Reading a Minibinder Interface Swap by Swap: A Nitroreductase Domain-Containing Protein from Porphyromonas

The target is a nitroreductase domain-containing protein from Porphyromonas, and the sequence shown may be one domain of it.

Target sequence: MSKDIYTLIRERKSHRKYDPEFEIPDEVLGRIVEAGRLSPSACNGQPWHFVVVKDRELRKSVSDALRTPLAPGMNKFTTDCSAFIVVVQERTNIAAGIGAVIKSTDYSSFDIGIAVGFLTLAAEHEGLGSCIIGWLDKGKLRRLLNVPKGKDIPLVVALGKSNDKLSQRKRKPEQEVISWDTYKKK

Starting binder, 70 residues: SDESADVLVAELRERVDEVKEWQSDDPELQKDLEDAYQRWAKAVKGMTVSEVFADPELRMEYRNLRGGVY

Predicted complex (target, then binder):
Amino acid sequence: MSKDIYTLIRERKSHRKYDPEFEIPDEVLGRIVEAGRLSPSACNGQPWHFVVVKDRELRKSVSDALRTPLAPGMNKFTTDCSAFIVVVQERTNIAAGIGAVIKSTDYSSFDIGIAVGFLTLAAEHEGLGSCIIGWLDKGKLRRLLNVPKGKDIPLVVALGKSNDKLSQRKRKPEQEVISWDTYKKK
Amino acid sequence: SDESADVLVAELRERVDEVKEWQSDDPELQKDLEDAYQRWAKAVKGMTVSEVFADPELRMEYRNLRGGVY
């Protein structure tokens, strides 16, 4: 339970095998989504709305929207997930002026990325697996979840009890992605 | 641009190869991604870039192939 943050970061991965019979307690889902809600955002604009989908029948419909006609096998594992956090991108009220609108457009994608990062670490902390899903049918999700036509759904986070193997993705050598003081790439 | 969709096919070939290299421990994902790429490349054969992006489904699938896998 008291794993340090760096252990959680090393253990977190895109989990793609789940226990289809596991149900996540509402309290646990609440803590996970709260982690995303508390993440930082440009000008504290908080340009997100999290739709937590736990209903058994609605989950099946959401899972279907993560598969597309040209990729019927993609995201098939989500049929076994226990919940989804569907991230709706909001426009912020601090973007009222022309200059503010320009800034808001650039930063809200960064803000959502930070929030989703927090969601996945919180899931790992709770002993759950997660997978960030960008492969989705936005129109179908909007209709399913009653999201207004003008609002974007950039990402969905799938959650469940992972049966996936304990492995990590390859990483580029640190000298390819980290420089000290000035940009250096070997 | 009214370029051939072949430029998009080549871009996605590179992106898919990168994902497969960096996710080499997930053969099911690699297969699904490769199949999706092949189907998309076939579907856009003979089209222009403008024609591809005018088609909502082809545009959606391009976006998914370009960066939809985490």

Every structure and every outcome described here is computed by a structure prediction model, and no experiment has confirmed any of them.

The first variant is E61K, on the binder's fourth helix, made in the starting design, which serves as the first parent. Put simply, E61K is predicted to make this binder stick to the target less tightly. In the parent, the binder's Glu61 side chain hydrogen-bonds to the target's Thr68 and to the backbone of the target's Leu70, and it also rests against Leu70. Lys61 has no reliably predicted position, so none of those contacts can be counted on. The swap turns a negative side chain into a positive one, which probably costs the binder both hydrogen bonds. The parent stays as it was.

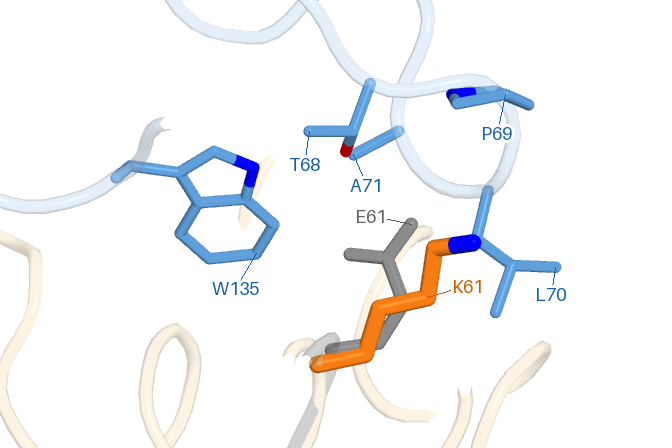
Close-up of E61K, with the old side chain in gray, the new one in orange and the target's residues, including Thr68, Leu70 and Trp135, in blue. Only one of the repeated predictions is pictured each time, with dashes for its possible hydrogen bonds; only those that persist from model to model count as bonds in the text.

Next comes W40F, on the binder's second helix. The predicted binding call for W40F against the target is a gain. Trp40 lies against the target's Leu70 in the parent, and Phe40 does the same with a smaller aromatic ring. Elsewhere the model drops two contacts: the salt bridge from the binder's Glu21 to the target's Lys170, and the packing of the binder's Leu33 on the target's Met74. The contacts therefore don't explain the gain; they show only that phenylalanine is enough to keep the touch on Leu70. W40F is carried forward and becomes the parent.

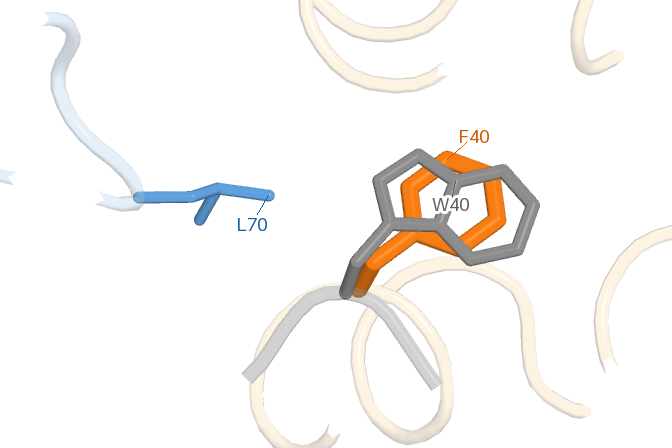
Close-up of W40F beside the target's Leu70.

Position 61 returns with E61Y. Carrying E61Y, the binder is predicted to bind worse than the parent. Tyr61 is far from idle: its side chain hydrogen-bonds to the backbone of the target's Leu70 and Ala71, and its ring lies against Leu70 and Trp135. What disappears is the hydrogen bond to the target's Thr68. Nearby, the binder's Phe40 loses its packing on Leu70 and Leu33 loses its packing on Trp135. A likely reason is that the bulkier ring disturbs these neighbors, so its own new contacts don't pay for themselves. The parent is unchanged.

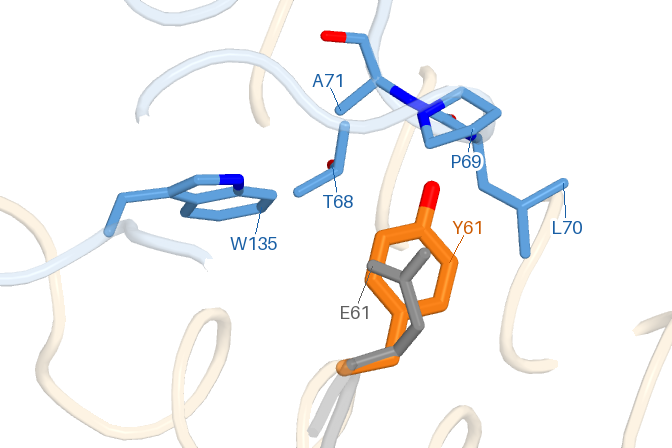
Close-up of E61Y near the target's Thr68, Leu70, Ala71 and Trp135.

The next variant is N64D, one turn further along the same helix. In the N64D variant, recognition of the target is predicted to be poorer than in the parent. The binder's Asn64 lies against the target's Trp135, and its side chain hydrogen-bonds to the backbone of Leu136. Asp64 keeps the first contact and loses the second. The two side chains are nearly the same size, so the trouble probably lies in trading a neutral amide for a negative charge. The parent stays in place.

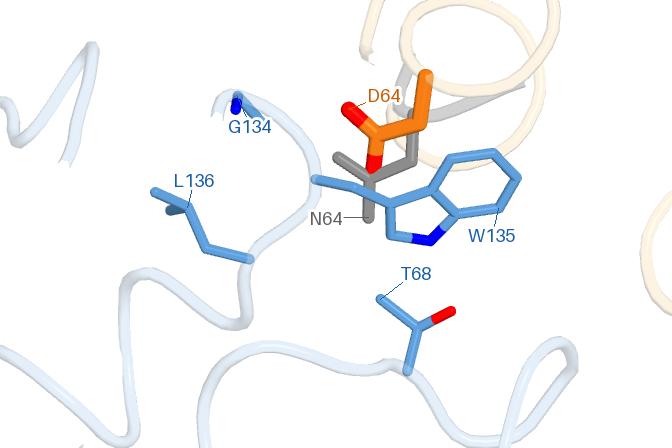
Close-up of N64D near the target's Trp135 and Leu136.

Now three swaps arrive together: E14A + L65H + Y70L. Given E14A + L65H + Y70L, the variant is expected to surpass the parent in binding the target. Position 14, on the first helix, has no steady contact with the target before or after. At position 65, on the fourth helix, histidine takes over leucine's place against the target's Trp135. At position 70, the last residue of the binder, leucine still touches the target's Ile132 but no longer reaches Leu155, and of the backbone hydrogen bonds to Ser14, Arg16 and Arg169, the one to Arg169 is gone. The gain belongs to the set, since nothing here separates the three. All of them are carried into the new parent.

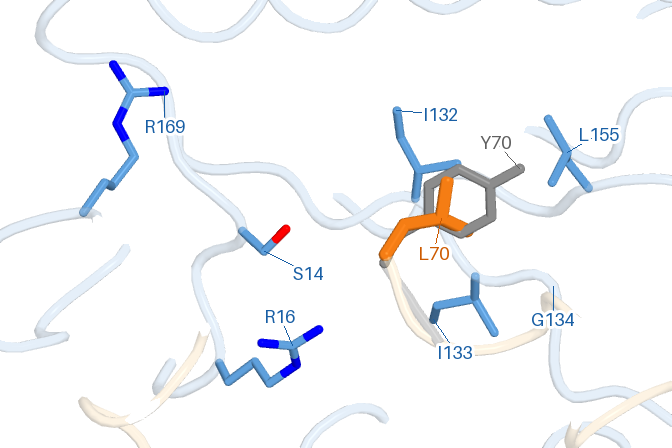
Close-up of Y70L, from the variant E14A + L65H + Y70L, near the target's Ser14, Arg16, Ile132 and Leu155.

E61D keeps the negative charge at position 61 and shortens the side chain. The predicted affinity change for E61D is a decline from the parent. Asp61 holds on to the hydrogen bond with the target's Thr68 and still rests against Leu70, but it loses the bond to Leu70's backbone. The binder's Arg39 also gives up its own hydrogen bond to that backbone. Aspartate is one carbon shorter than glutamate, and it probably can't satisfy both partners at once. The parent remains.

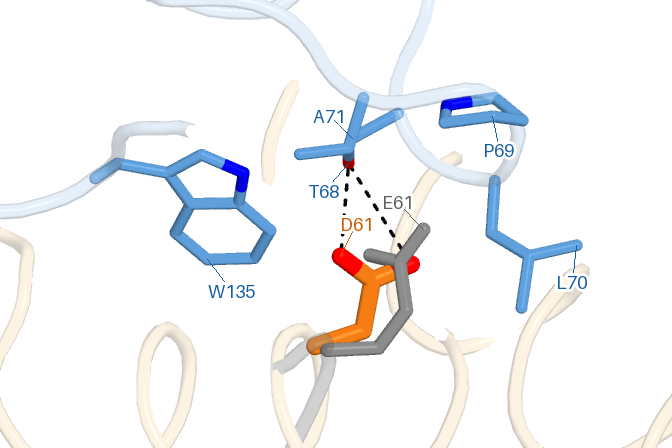
Close-up of E61D near the target's Thr68, Pro69 and Leu70.

Another set of three follows: R39Y + R63K + G68L. Its predicted binding call against the target is a loss. On the second helix, Arg39 hydrogen-bonds to the backbone of the target's Leu70 and packs against Leu70 and Pro72; Tyr39 keeps only the packing on Leu70. On the fourth helix, Arg63 lies along the target's Lys138 despite the like charge, while Lys63 has no steady contact. In the loop after that helix, Gly68 pairs backbone to backbone with the target's Gly134 and Trp135, and Leu68 replaces this with packing on Leu155. Each swap gives something up, and the loss can't be assigned to any one of them. The parent holds.

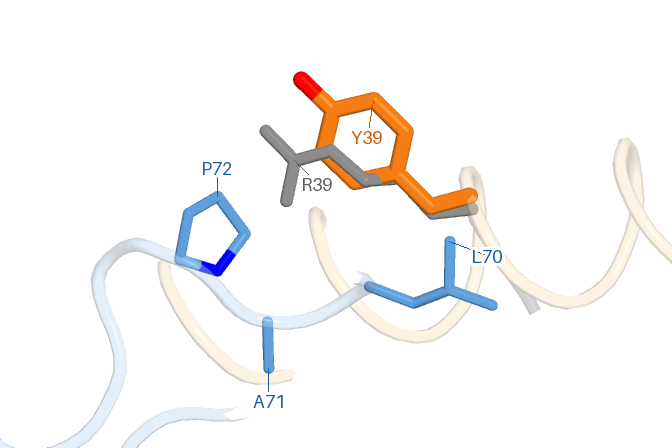
Close-up of R39Y, from the variant R39Y + R63K + G68L, near the target's Leu70, Ala71 and Pro72.

The next variant is E57V, near the start of the fourth helix. Carrying E57V, the binder is predicted to bind about like the parent. Glu57 rests against the target's Pro69, and so does Val57. The model also drops the salt bridge from the binder's Asp26 to the target's Arg16, along with the backbone pairing of the binder's Gly68, yet the prediction hardly moves. At the swapped position itself, a small greasy side chain seems to suit a proline as well as a charged one does. With no clear gain, the parent is kept.

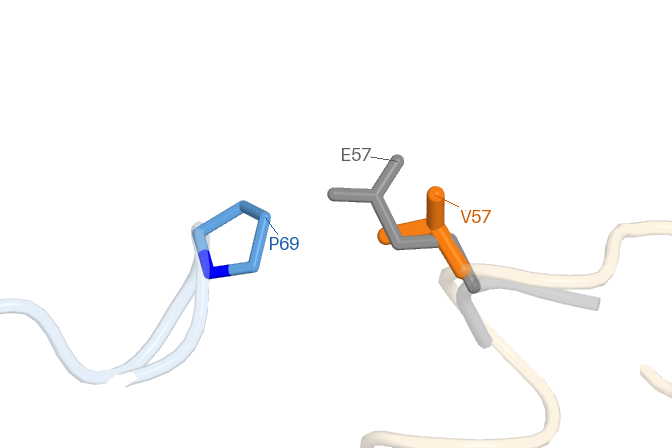
Close-up of E57V beside the target's Pro69.

The same position is tested again with E57K. In the E57K variant, recognition of the target is predicted to be about equal to that of the parent. Lys57 has no steady contact, so the touch on the target's Pro69 is lost at little predicted cost. Negative, greasy and positive side chains all come out about level here, which suggests that position 57 carries little of the binding. The parent stays.

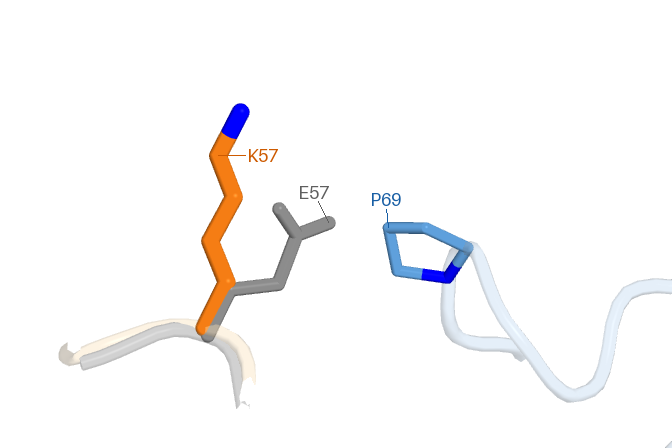
Close-up of E57K beside the target's Pro69.

N64Y puts a large aromatic ring where the binder's Asn64 sits. Put simply, N64Y is predicted to make this binder stick to the target far less tightly. Tyr64 keeps the hydrogen bond to the backbone of the target's Leu136 and the contact with Trp135, and it even adds one with Thr68. But the whole binder shifts on the target, and the contacts that Arg39, Phe40 and Glu57 make with Leu70 and Pro69 are lost. The ring is probably too big for the space that asparagine fills. The parent is retained.

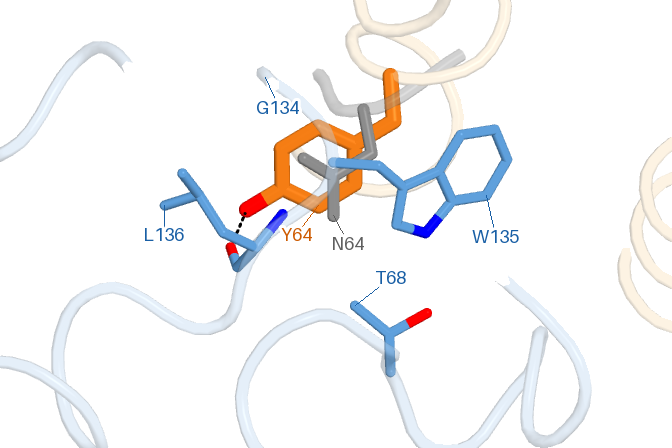
Close-up of N64Y near the target's Thr68, Trp135 and Leu136.

Three swaps come next: W22Q + G68Q + V69R. The predicted affinity change for the set is a decline from the parent. On the first helix, the binder's Trp22 spreads over the target's Lys170, Arg171 and Lys172, and Gln22 keeps only a faint contact with Lys170. Gln68 loses the backbone pairing with Gly134 and Trp135 but lies against Trp135. Arg69 leaves Trp135 for Ile132 and gains a backbone hydrogen bond to Arg16. Losing the broad aromatic surface at position 22 may matter most, though the set can't show it. The parent is unchanged.

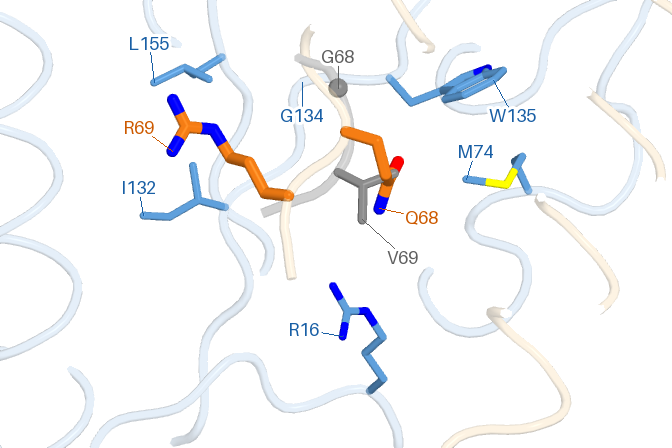
Close-up of G68Q and V69R, from the variant W22Q + G68Q + V69R, near the target's Arg16, Ile132 and Trp135.

The next set is W22Y + D25T + N64W. Given W22Y + D25T + N64W, the variant is expected to fall far short of the parent in binding the target. None of the three new side chains has a trustworthy position, so the contacts of Trp22 with the basic stretch, of Asp25 with the target's Ser167, and of Asn64 with Trp135 and Leu136 all become uncertain. Tryptophan at position 64 is bulkier still than the tyrosine that fared so badly there, which may be part of the problem, but the three swaps aren't separated. The parent stays.

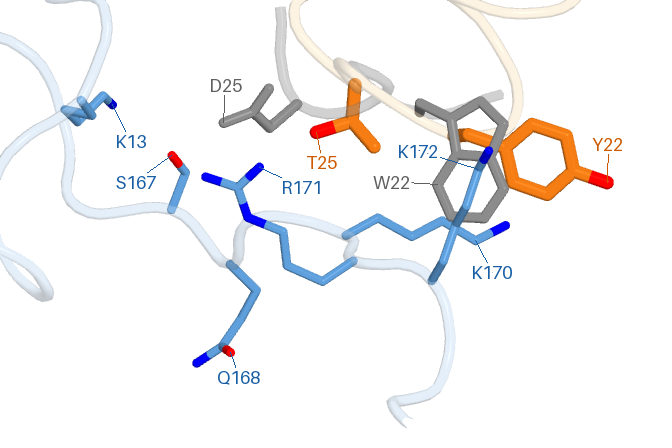
Close-up of W22Y and D25T, from the variant W22Y + D25T + N64W, laid onto the parent's pose near the target's Ser167, Lys170, Arg171 and Lys172.

L29M + E61V + H65F is next. The predicted binding call for this set against the target is a loss. Met29, on the second helix, settles against the target's Arg16. Val61 has no hydrogen bonds left and only grazes Thr68, Pro69 and Trp135. Phe65 stays against Trp135, as His65 did. The missing hydrogen bonds at position 61 are a plausible cause, since valine has no polar group to form them, but the other two swaps may share the blame. The parent remains.

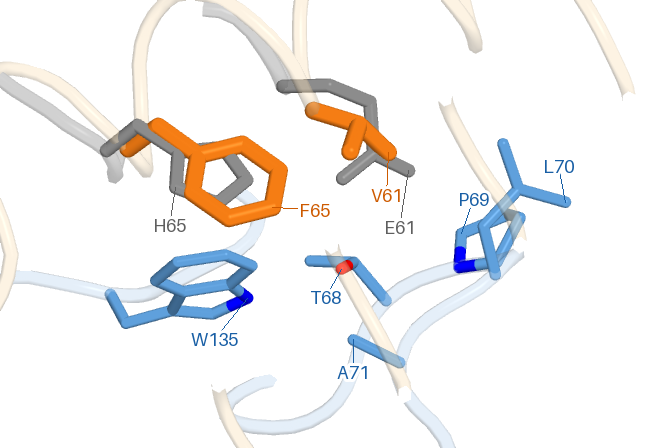
Close-up of E61V and H65F, from the variant L29M + E61V + H65F, near the target's Thr68, Leu70 and Trp135.

One member of that set is now tried alone: H65F. Carrying H65F, the binder is predicted to bind worse than the parent. Both rings lie against the target's Trp135, and no other contact changes, so the contact picture doesn't explain the drop. The plainest difference is that histidine is polar and phenylalanine isn't, which may matter at this spot. The parent is kept.

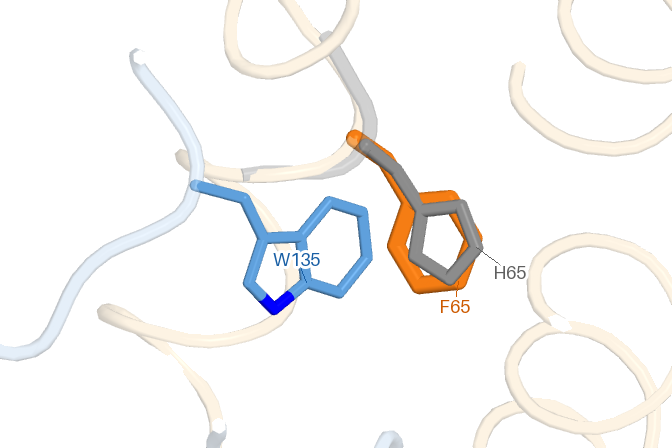
Close-up of H65F beside the target's Trp135.

Position 64 comes back with N64L. In the N64L variant, recognition of the target is predicted to be poorer than in the parent. Leu64 still rests against the target's Trp135, but it can't form the side-chain hydrogen bond to the backbone of Leu136. The binder's Arg39 also loses its bond to the backbone of Leu70, while Asp25 gains a salt bridge with Arg169. Greasy contact alone seems not to replace the amide. The parent stands.

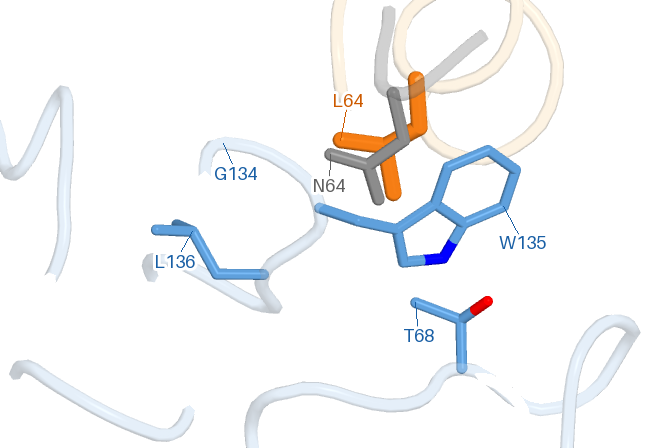
Close-up of N64L near the target's Trp135 and Leu136.

The next three swaps are Y37F + E57V + L70Y, the last of which restores the starting residue at position 70. Put simply, the set is predicted to make this binder stick to the target more tightly. Position 37, on the second helix, has no steady contact either way, and Val57 keeps the touch on the target's Pro69. Tyr70 packs against both Ile132 and Leu155, where Leu70 of the binder reached only Ile132, and its backbone hydrogen-bonds to Ser14 and Arg169. The wider reach of the tyrosine ring may contribute. E57V alone made about no difference, but Y37F and L70Y aren't separated. All three are carried forward in the new parent.

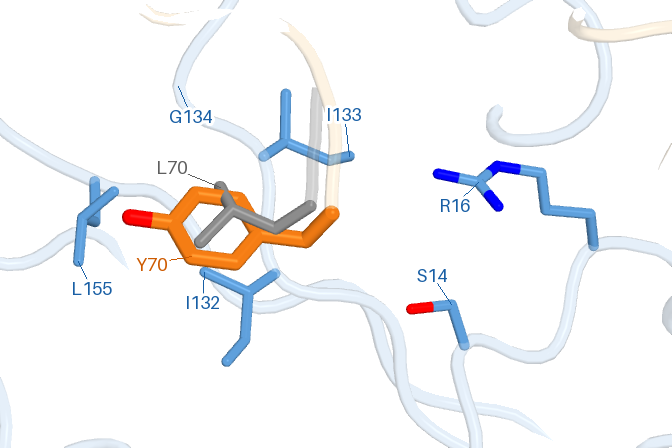
Close-up of L70Y, from the variant Y37F + E57V + L70Y, near the target's Ser14, Ile132 and Leu155.

Then comes D25F + D32S + E61I. The predicted affinity change for the set is a decline from the parent. In the loop after the first helix, Asp25 hydrogen-bonds to the target's Ser167 and forms a salt bridge with Arg169; Phe25 gives up both and lies against Lys170. Ser32 sits against Gly73 and Met74. Ile61 loses the hydrogen bonds of Glu61 and only skims Thr68 and Pro69. Two positions trade polar contacts for greasy ones, a likely but unseparated cause. The parent is unchanged.

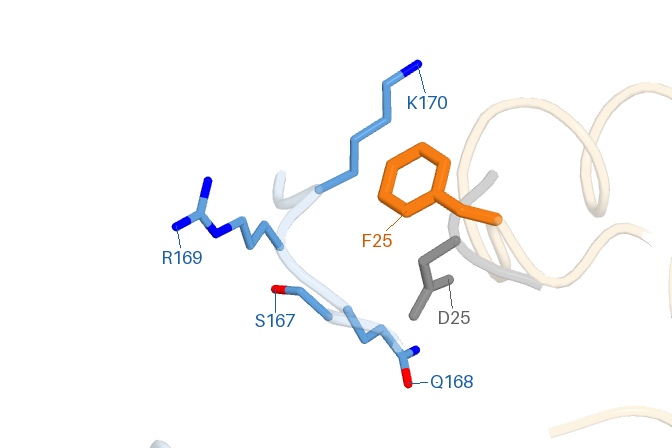
Close-up of D25F, from the variant D25F + D32S + E61I, near the target's Ser167, Arg169 and Lys170.

That leaves the variant with Y37F + E57V + L70Y as the overall best. It differs from the starting design by E14A, Y37F, W40F, E57V and L65H, and it is predicted to bind far better than that design.

Final binder: SDESADVLVAELRARVDEVKEWQSDDPELQKDLEDAFQRFAKAVKGMTVSEVFADPVLRMEYRNHRGGVY

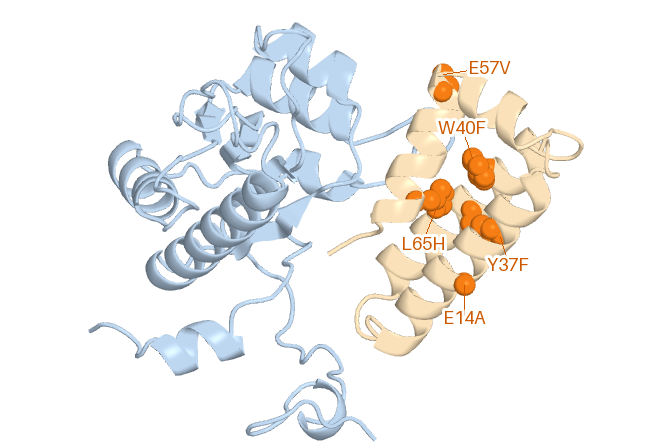
The whole final complex, with the target in pale blue, the binder in pale orange and the side chains that differ from the start as orange spheres.

What does this target want from a binder? The predictions favor glutamate at position 61 most consistently. It reaches both Thr68 and the backbone of Leu70 on the target, and lysine, tyrosine and aspartate each do worse alone, while valine and isoleucine appear only in losing sets. At position 64 they favor asparagine, a compact, neutral, polar side chain that can lie against Trp135 and hydrogen-bond to the backbone of Leu136. Aspartate and leucine lose that bond, and tyrosine keeps it but shifts the whole binder, so both charge and bulk are best avoided there.

Against the target's Leu70, phenylalanine at position 40 is preferred to tryptophan. Against Trp135, histidine at position 65 is preferred to phenylalanine; its advantage over leucine was seen only alongside other swaps. Position 57, facing Pro69, is tolerant and a reasonable place for changes made for other reasons.

Other advice is more tentative, because the swaps came in groups. The basic stretch from Lys170 to Lys172 seems to suit a broad aromatic such as Trp22, and nearby Ser167 and Arg169 seem to suit the negative Asp25. Arg39, Arg63 and Gly68 were replaced only together, in a losing set, so keeping them is the cautious choice. Tyrosine at position 70 covers Ile132 and Leu155 and belongs to the best design, though leucine there was also part of a set that gained. The broad lesson is to check what a new side chain gives up as well as what it touches: several swaps here kept or added contacts and were still predicted to bind worse.